A minibinder for a bacterial pyrophosphatase

The target was a bacterial pyrophosphatase.

Target sequence: MTSLISLAARFEQASKKYAADNGIRRTEEWFTLKMQEELGELTQAWMKWAGHGRRKGKSETDLHHDMSDETADLLGHVLLFARQHNIDLEAAIRRKWRFDPTTDTPFSEVD

Starting binder sequence: NPKPLSEPLLRLLIRAGLAKYGARYLLKKGDGTYTLETFRKDFKDMLDDFIDDEDLIDEIMDMFDEIFN

Predicted complex (target, then binder):
Amino acid sequence: MTSLISLAARFEQASKKYAADNGIRRTEEWFTLKMQEELGELTQAWMKWAGHGRRKGKSETDLHHDMSDETADLLGHVLLFARQHNIDLEAAIRRKWRFDPTTDTPFSEVD
Amino acid sequence: NPKPLSEPLLRLLIRAGLAKYGARYLLKKGDGTYTLETFRKDFKDMLDDFIDDEDLIDEIMDMFDEIFN
Repeated sequence: MTSLISLAARFEQASKKYAADNGIRRTEEWFTLKMQEELGELTQAWMKWAGHGRRKGKSETDLHHDMSDETADLLGHVLLFARQHNIDLEAAIRRKWRFDPTTDTPFSEVD
Repeated sequence: NPKPLSEPLLRLLIRAGLAKYGARYLLKKGDGTYTLETFRKDFKDMLDDFIDDEDLIDEIMDMFDEIFN
């Protein structure tokens, strides 16, 4: 099972390469602004998949693929943000959601 | 034909659009590749993708202009 830390490192590799290839400086504010941008993208993709807005020749399957891609983009940027700020997501999930994200158990142990 | 927008979904559309294009504007304004005029255009074009009522679009763009001018 891929850890959140391992997945975040993979996204960091991809993001560093993309930034270098496109002359992007990933400044301090870049990480939070990218999450906002990607959330907006996902919201619009969902609205189109849900039947709102012009399809412009896209099928329902195409719209679902678009929404899936934007979901992946947002996840990547959340993981980049967490990595940039040294956030221990596994500890935060245990604290806030009360389950152990490192196991296959769907519910966390209370005690 | 697209489904009509309820008021909550219209509010969501506006907020999502401002977040998306506003973030893009802030990310790029330092290098001149994305201006307030580009932001305004992209936001209006997004509204046209979801809204057929041009008077409603004009009202929303008046609010946009009050916020950013």

Every structure, gain, loss and tie described here was computed rather than measured.

1. The first trial made the replacements A19P and Y21W in the binder's first helix, where A19 had grazed target Q36 and E37, and Y21 had grazed target Q44. The result was a large loss of predicted affinity, and the starting binder remained the best design so far. No reliable complex emerged. Proline may have disrupted the helix, although its effect could not be separated from the tryptophan's.

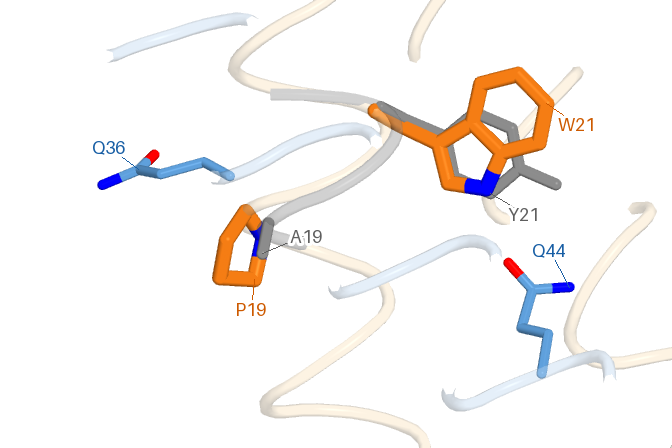
A19P and Y21W near target Q36 and Q44, with old side chains gray, new ones orange and target residues blue. These views use one predicted model apiece and draw its polar contacts as dashes; only those that persist from model to model count as bonds in the text.

2. P4N changed a loop residue that brushed target H52, and F50W a second-helix ring resting against target M47, K48, H52 and G53. The binder bearing both was predicted to engage the target far less tightly than the best design so far. W50 kept those contacts and added target Q44, but N4 made no lasting contact, and binder K3 lost its hydrogen bonds to the target backbone. The larger ring may have fitted poorly, or the loop may have missed proline's stiffness.

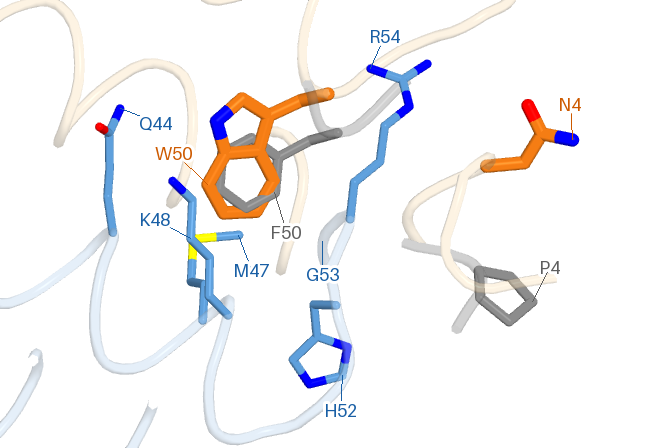
F50W and P4N with target Q44, M47, K48, H52, G53 and R54.

3. A16I and A23S replaced first-helix alanines that touched target T43 and target L33, Q36 and E37, respectively. The prediction left the best design so far as the better binder. I16 reached target Q44 as well, while S23 kept target L33, hydrogen-bonded to Q36 and lost E37. A new hydrogen bond need not repay the removal of water from a hydroxyl, though isoleucine's bulk was another possible cause.

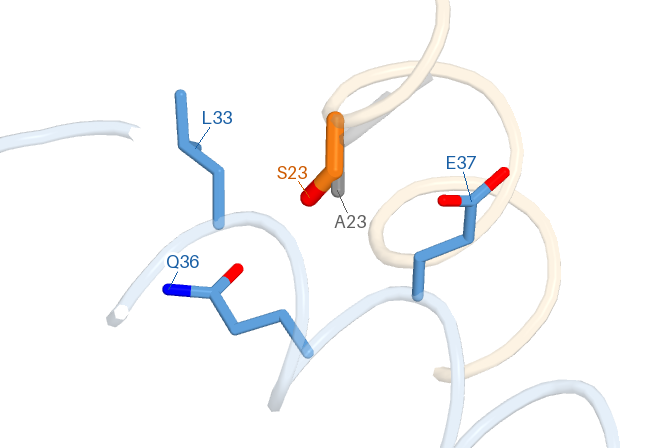
A23S beside target L33, Q36 and E37.

4. L9F and K20E also lay in the first helix. L9 had leaned on target W46 and H52, while K20 lay across target G40, with a salt bridge to E41 and a hydrogen bond to Q44. In the model, this variant bound less strongly than the best design so far. F9 kept the same partners and E20 kept the hydrogen bond, but a negative charge now faced target E41. Repulsion in place of attraction was the likeliest cost.

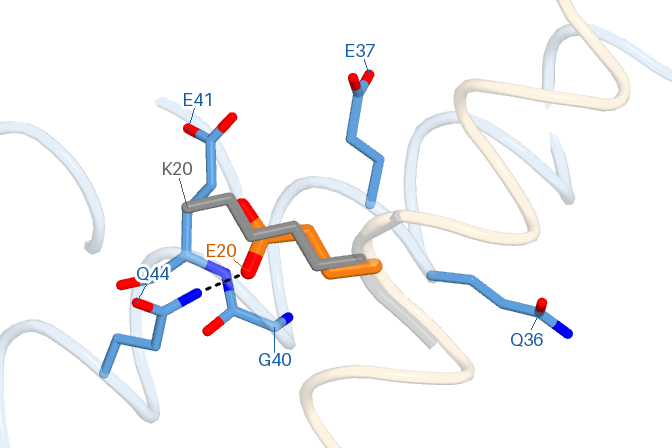
K20E among target Q36, E37, G40, E41 and Q44.

5. L5Y replaced a loop leucine touching target H52, and L27I a first-helix leucine set against target W30, L33 and K34. The binder's predicted hold on the target was weaker. I27 retained its partners, whereas Y5 found no steady contact and binder K3 also left target H52. This pointed toward the loop without clearing the isoleucine.

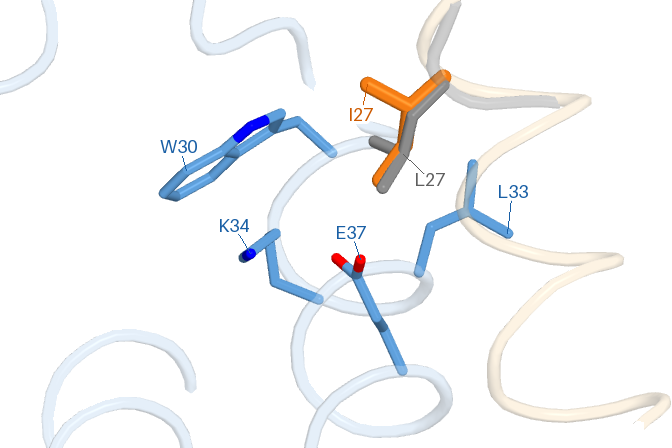
L27I with target W30, L33, K34 and E37.

6. K3R was paired with L27K. Loop residue K3 had hydrogen-bonded to the backbone of target A50 and G51, and L27 had covered target W30, L33 and K34. Predicted affinity fell sharply. R3 preserved the loop contacts. K27 gained a salt bridge to target E37, but lost W30 and brought its positive charge close to target K34, suggesting that this patch preferred a hydrophobic partner.

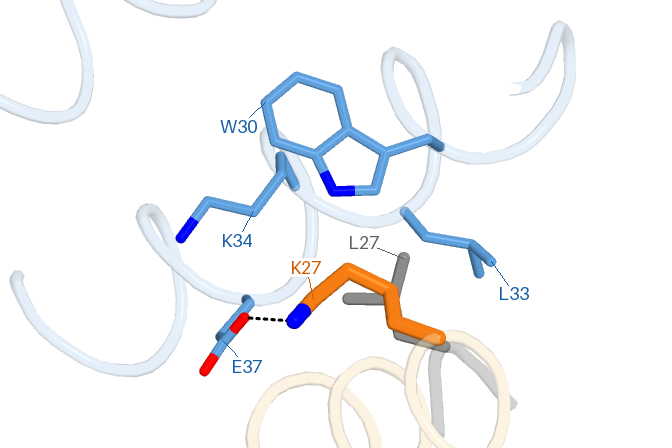
L27K with target W30, L33, K34 and E37.

7. L13I altered a first-helix contact with target M47. D49M removed a second-helix aspartate that formed salt bridges with target K48 and K56 and a backbone hydrogen bond with R54. This binder was modelled to engage less tightly than the best design so far. I13 still met target M47, and M49 lay against target K48, but both salt bridges disappeared, as did several contacts of the binder's opening loop. The lost charge pairing probably contributed.

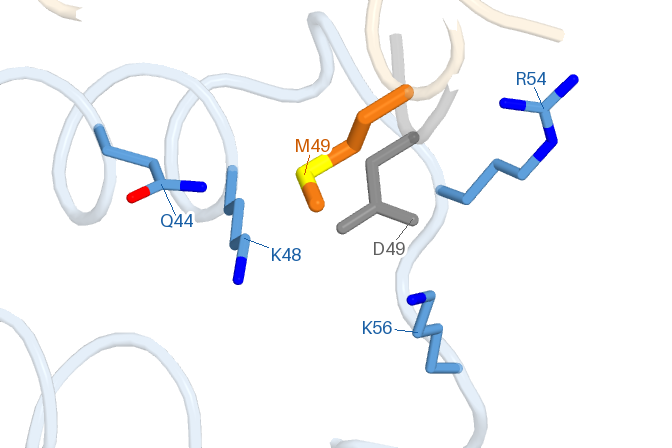
D49M near target Q44, K48, R54 and K56.

8. A16G and A19Q changed the alanine against target T43 and the one skimming target Q36 and E37. The variant was expected roughly to match the best design so far, and was not carried forward. G16 only brushed target G40, Q19 stayed at the margin, and binder F50 picked up target Q44. Neither alanine appeared essential, unless opposing effects cancelled.

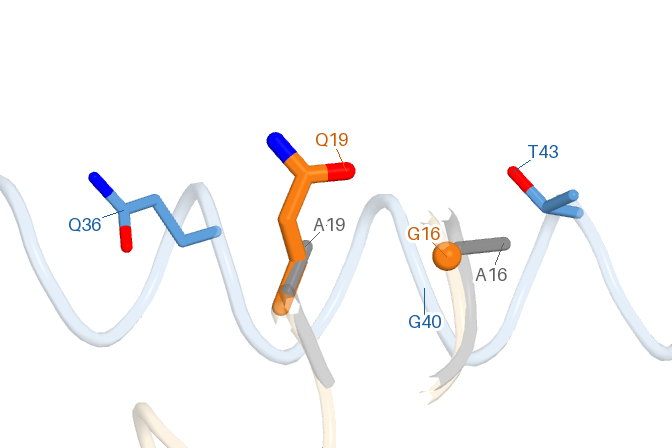
A16G and A19Q with target Q36, G40 and T43.

9. L9Q and Y21E replaced the leucine against target W46 and H52 and the tyrosine at the edge of target Q44. The computation suggested much weaker binding than for the best design so far. It gave no dependable arrangement from which to read contacts. Either a lost hydrophobic contact or a disturbed binder fold could have been responsible.

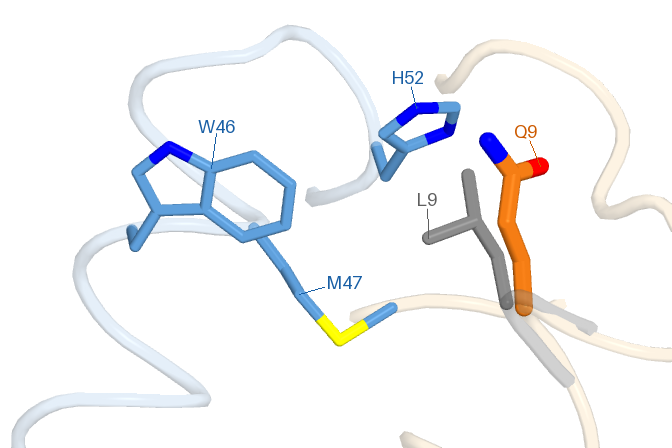
L9Q with target W46, M47 and H52.

10. A19L and Y21S changed residues that skirted target Q36, E37 and Q44, while D49I removed the partner of target K48 and K56. The modelled hold was far weaker. L19 settled against target Q36 and L39, but S21 made no steady contact, I49 formed no salt bridges, and binder A23 and M46 lost target Q36 and Q44, respectively. The added hydrophobic contact apparently could not offset these losses.

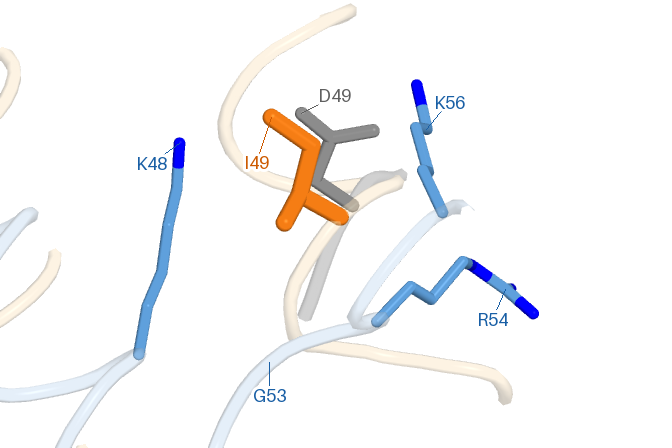
D49I beside target K48, G53, R54 and K56.

11. A16I, Y21H and F50V altered, in turn, the contact with target T43, the light touch on target Q44 and the ring against target M47, K48, H52 and G53. Together they brought a large predicted loss of affinity. The binder could not be placed with confidence, so contacts offered no explanation. Valine may have been too short to fill the ring's space.

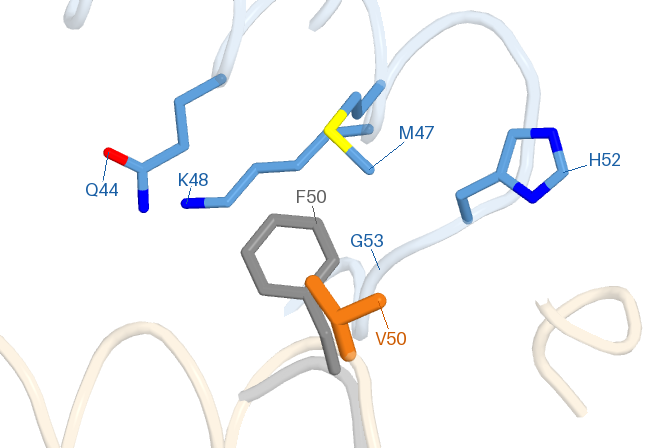
F50V with target Q44, M47, K48, H52 and G53.

12. L5I, K20Y and R24H changed the loop contact with target H52 and two basic residues of the first helix. K20 had paired with target E41, and R24 with target E37 and E41. This binder was predicted to engage much less tightly than the best design so far. No trustworthy complex resulted, plausibly because tyrosine and a mostly neutral histidine left the target's glutamates without positive partners.

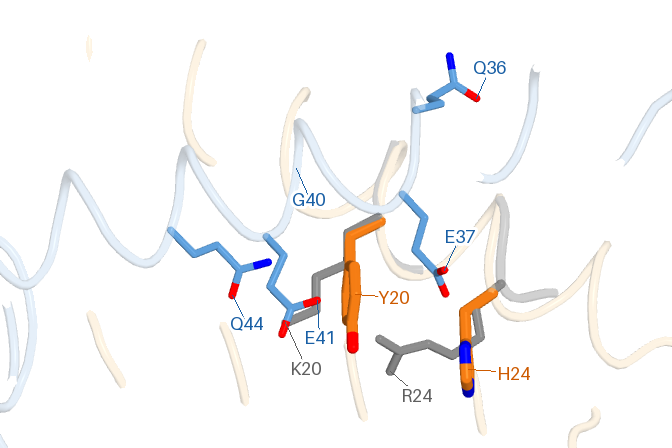
K20Y and R24H with target Q36, E37, G40, E41 and Q44.

13. L12H, D48P and F50L came together. First-helix L12 had touched target T43, second-helix D48 had made a backbone hydrogen bond to target R54, and F50 had occupied the site around target M47 and H52. By prediction, the best design so far remained much the better binder. The variant's placement was uncertain. Helix strain from proline and poorer hydrophobic packing were both possible causes.

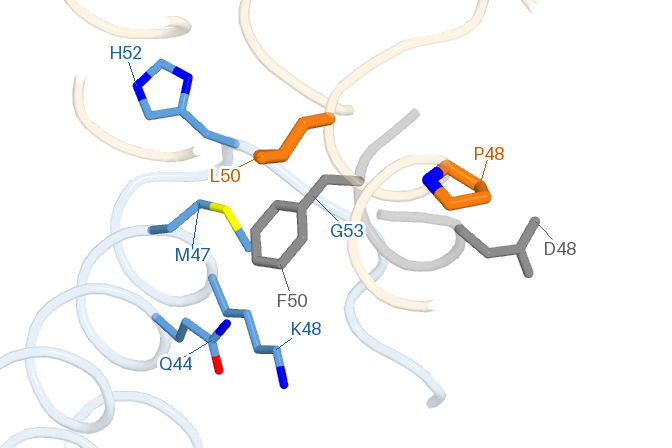
F50L and D48P with target Q44, M47, K48, H52 and G53.

14. Y21E, at the fringe of target Q44, was combined with L26F, at a first-helix position touching target L33. The variant appeared in the model to bind far less strongly than the best design so far. F26 kept its partner, E21 had no steady one, and binder A23 and M46 again lost target Q36 and Q44. The same losses had accompanied Y21S, hinting that the tyrosine helped position the binder's helices.

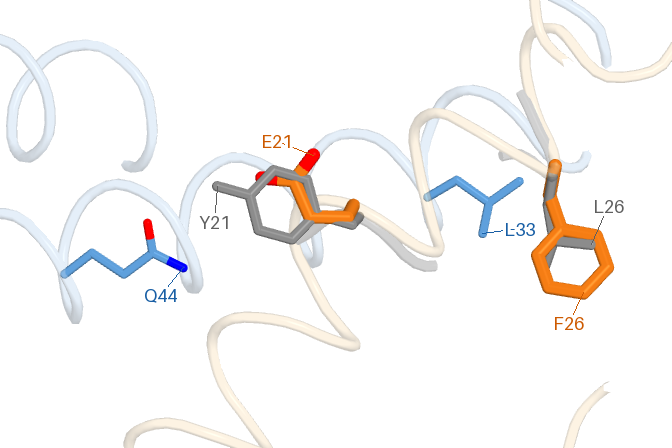
L26F and Y21E with target L33 and Q44.

15. P2M replaced a loop proline against target G53, and L9K the leucine against target W46 and H52. The predicted hold was stronger, and this variant became the best design so far. M2 added target R54 and K9 added target M47, although binder K3 lost its hydrogen bonds to the target backbone. Both side chains may have profited from longer reach, with lysine's hydrocarbon stem standing in for leucine, but neither was tested alone.

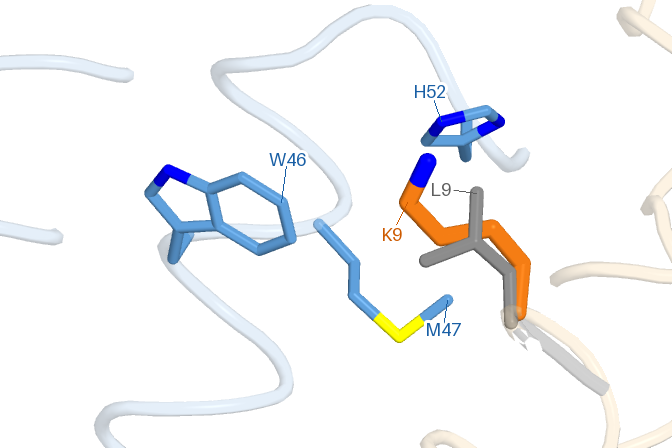
L9K with target W46, M47 and H52.

16. G17L, L26I and F50Y were made on this new background. First-helix G17 had scarcely met target Q44, L26 had touched target L33, and F50 had contacted target Q44, M47, K48, H52 and G53. Predicted affinity dropped steeply, and the variant was set aside. L17 pressed against target Q44, which binder M46 lost, and I26 kept its partner. Y50 hydrogen-bonded to the backbone of target Q44 but left M47. Accommodating the hydroxyl may have displaced the ring, or the leucine may have crowded the site.

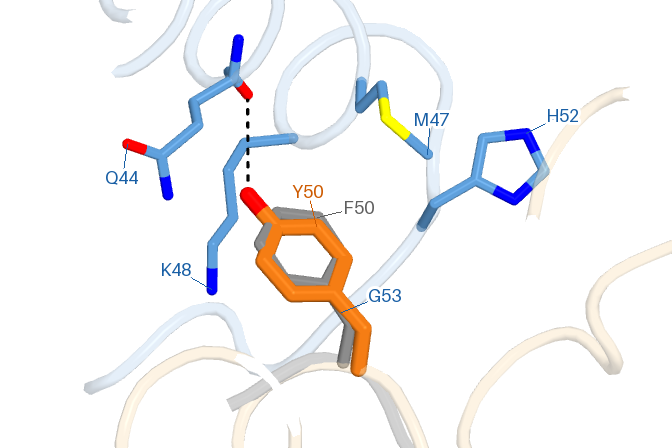
F50Y among target Q44, M47, K48, H52 and G53.

17. K3V, A16S and D48E followed. K3 by then only skimmed target A50, G51 and H52, A16 rested on target T43, and D48 made its backbone hydrogen bond to target R54. The variant was predicted to outperform the best design so far, and took its place. V3 had no lasting contact and E48 kept the backbone bond. S16 touched target G40 and T43 and hydrogen-bonded to Q44 in place of binder K20, while binder L5 gained target M47. The small hydroxyl offered a plausible, though not isolated, explanation.

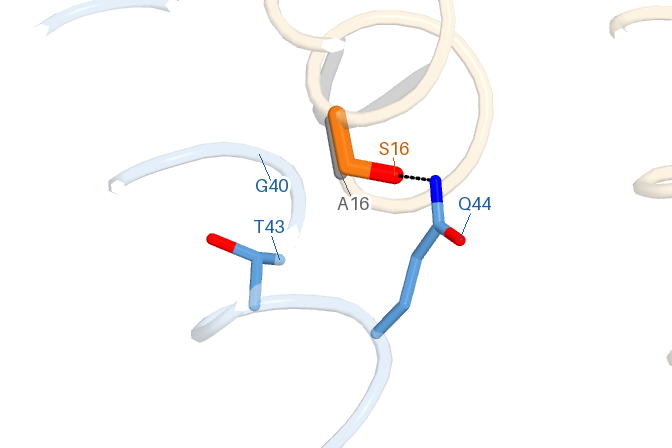
A16S beside target G40, T43 and Q44.

18. M2P, S16A and K29R changed the methionine against target G53 and R54, the serine bonded to target Q44, and a loop lysine with no steady target partner. The variant was computed to bind far less strongly than the best design so far, and was not kept. P2 retained only target G53, A16 only target T43, and R29 remained unengaged. Binder K20 regained its bond to target Q44, but binder L5 and F50 lost target M47 and Q44, respectively. This supported a role for M2, S16 or both, without excluding a cost from R29.

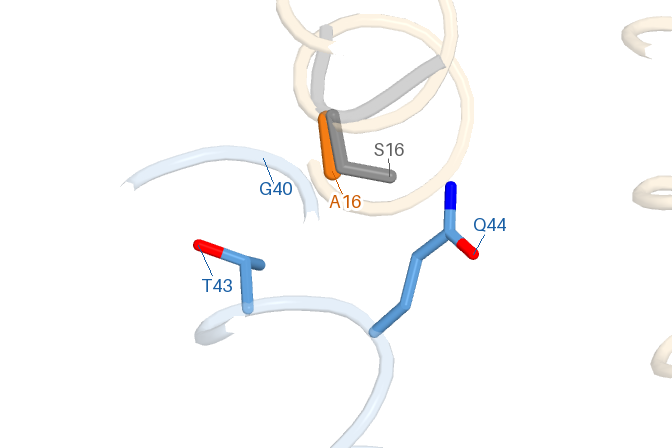
S16A beside target G40, T43 and Q44.

The best design overall came from trial 17 and carried P2M, K3V, L9K, A16S and D48E. It was predicted to bind better than the starting binder, with a confidently modelled interface.

Final sequence: NMVPLSEPKLRLLIRSGLAKYGARYLLKKGDGTYTLETFRKDFKDMLEDFIDDEDLIDEIMDMFDEIFN

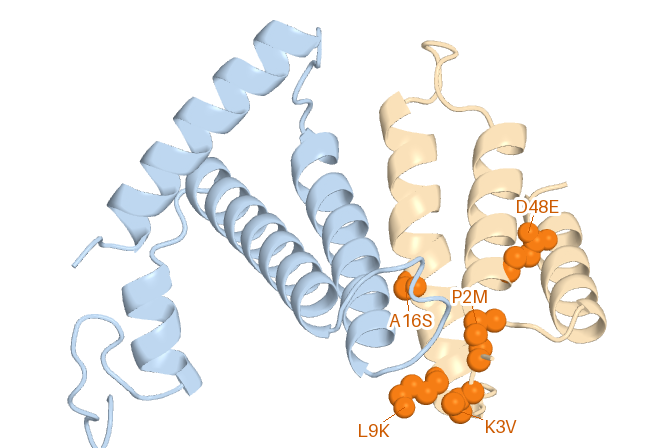
The final complex, with the target pale blue, the binder pale orange and side chains that differ from the start as orange spheres.

The predictions favored a first helix whose chemistry followed the target's surface, although every trial combined replacements and each preference was therefore an inference. Nonpolar A23, L26 and L27 suited the patch around target W30 and L33. Positive K20 and R24 faced target E37 and E41, and a small hydrogen-bonding S16 fitted beside target G40, T43 and Q44. Binder L12, L13 and the long K9, helped by loop residue L5, covered target W46, M47 and H52.

Elsewhere, the predictions favored phenylalanine at binder position 50, acidic D49 and D52 opposite target K48, K56 and R54, and a flexible M2 against target G53 and R54. They disfavored variants that put like charges together, removed salt bridges or introduced proline into a helix. Every variant that replaced binder F50 or Y21 also fared far worse, even with another aromatic ring, so the predictions favored keeping both, although Y21 hardly touched the target.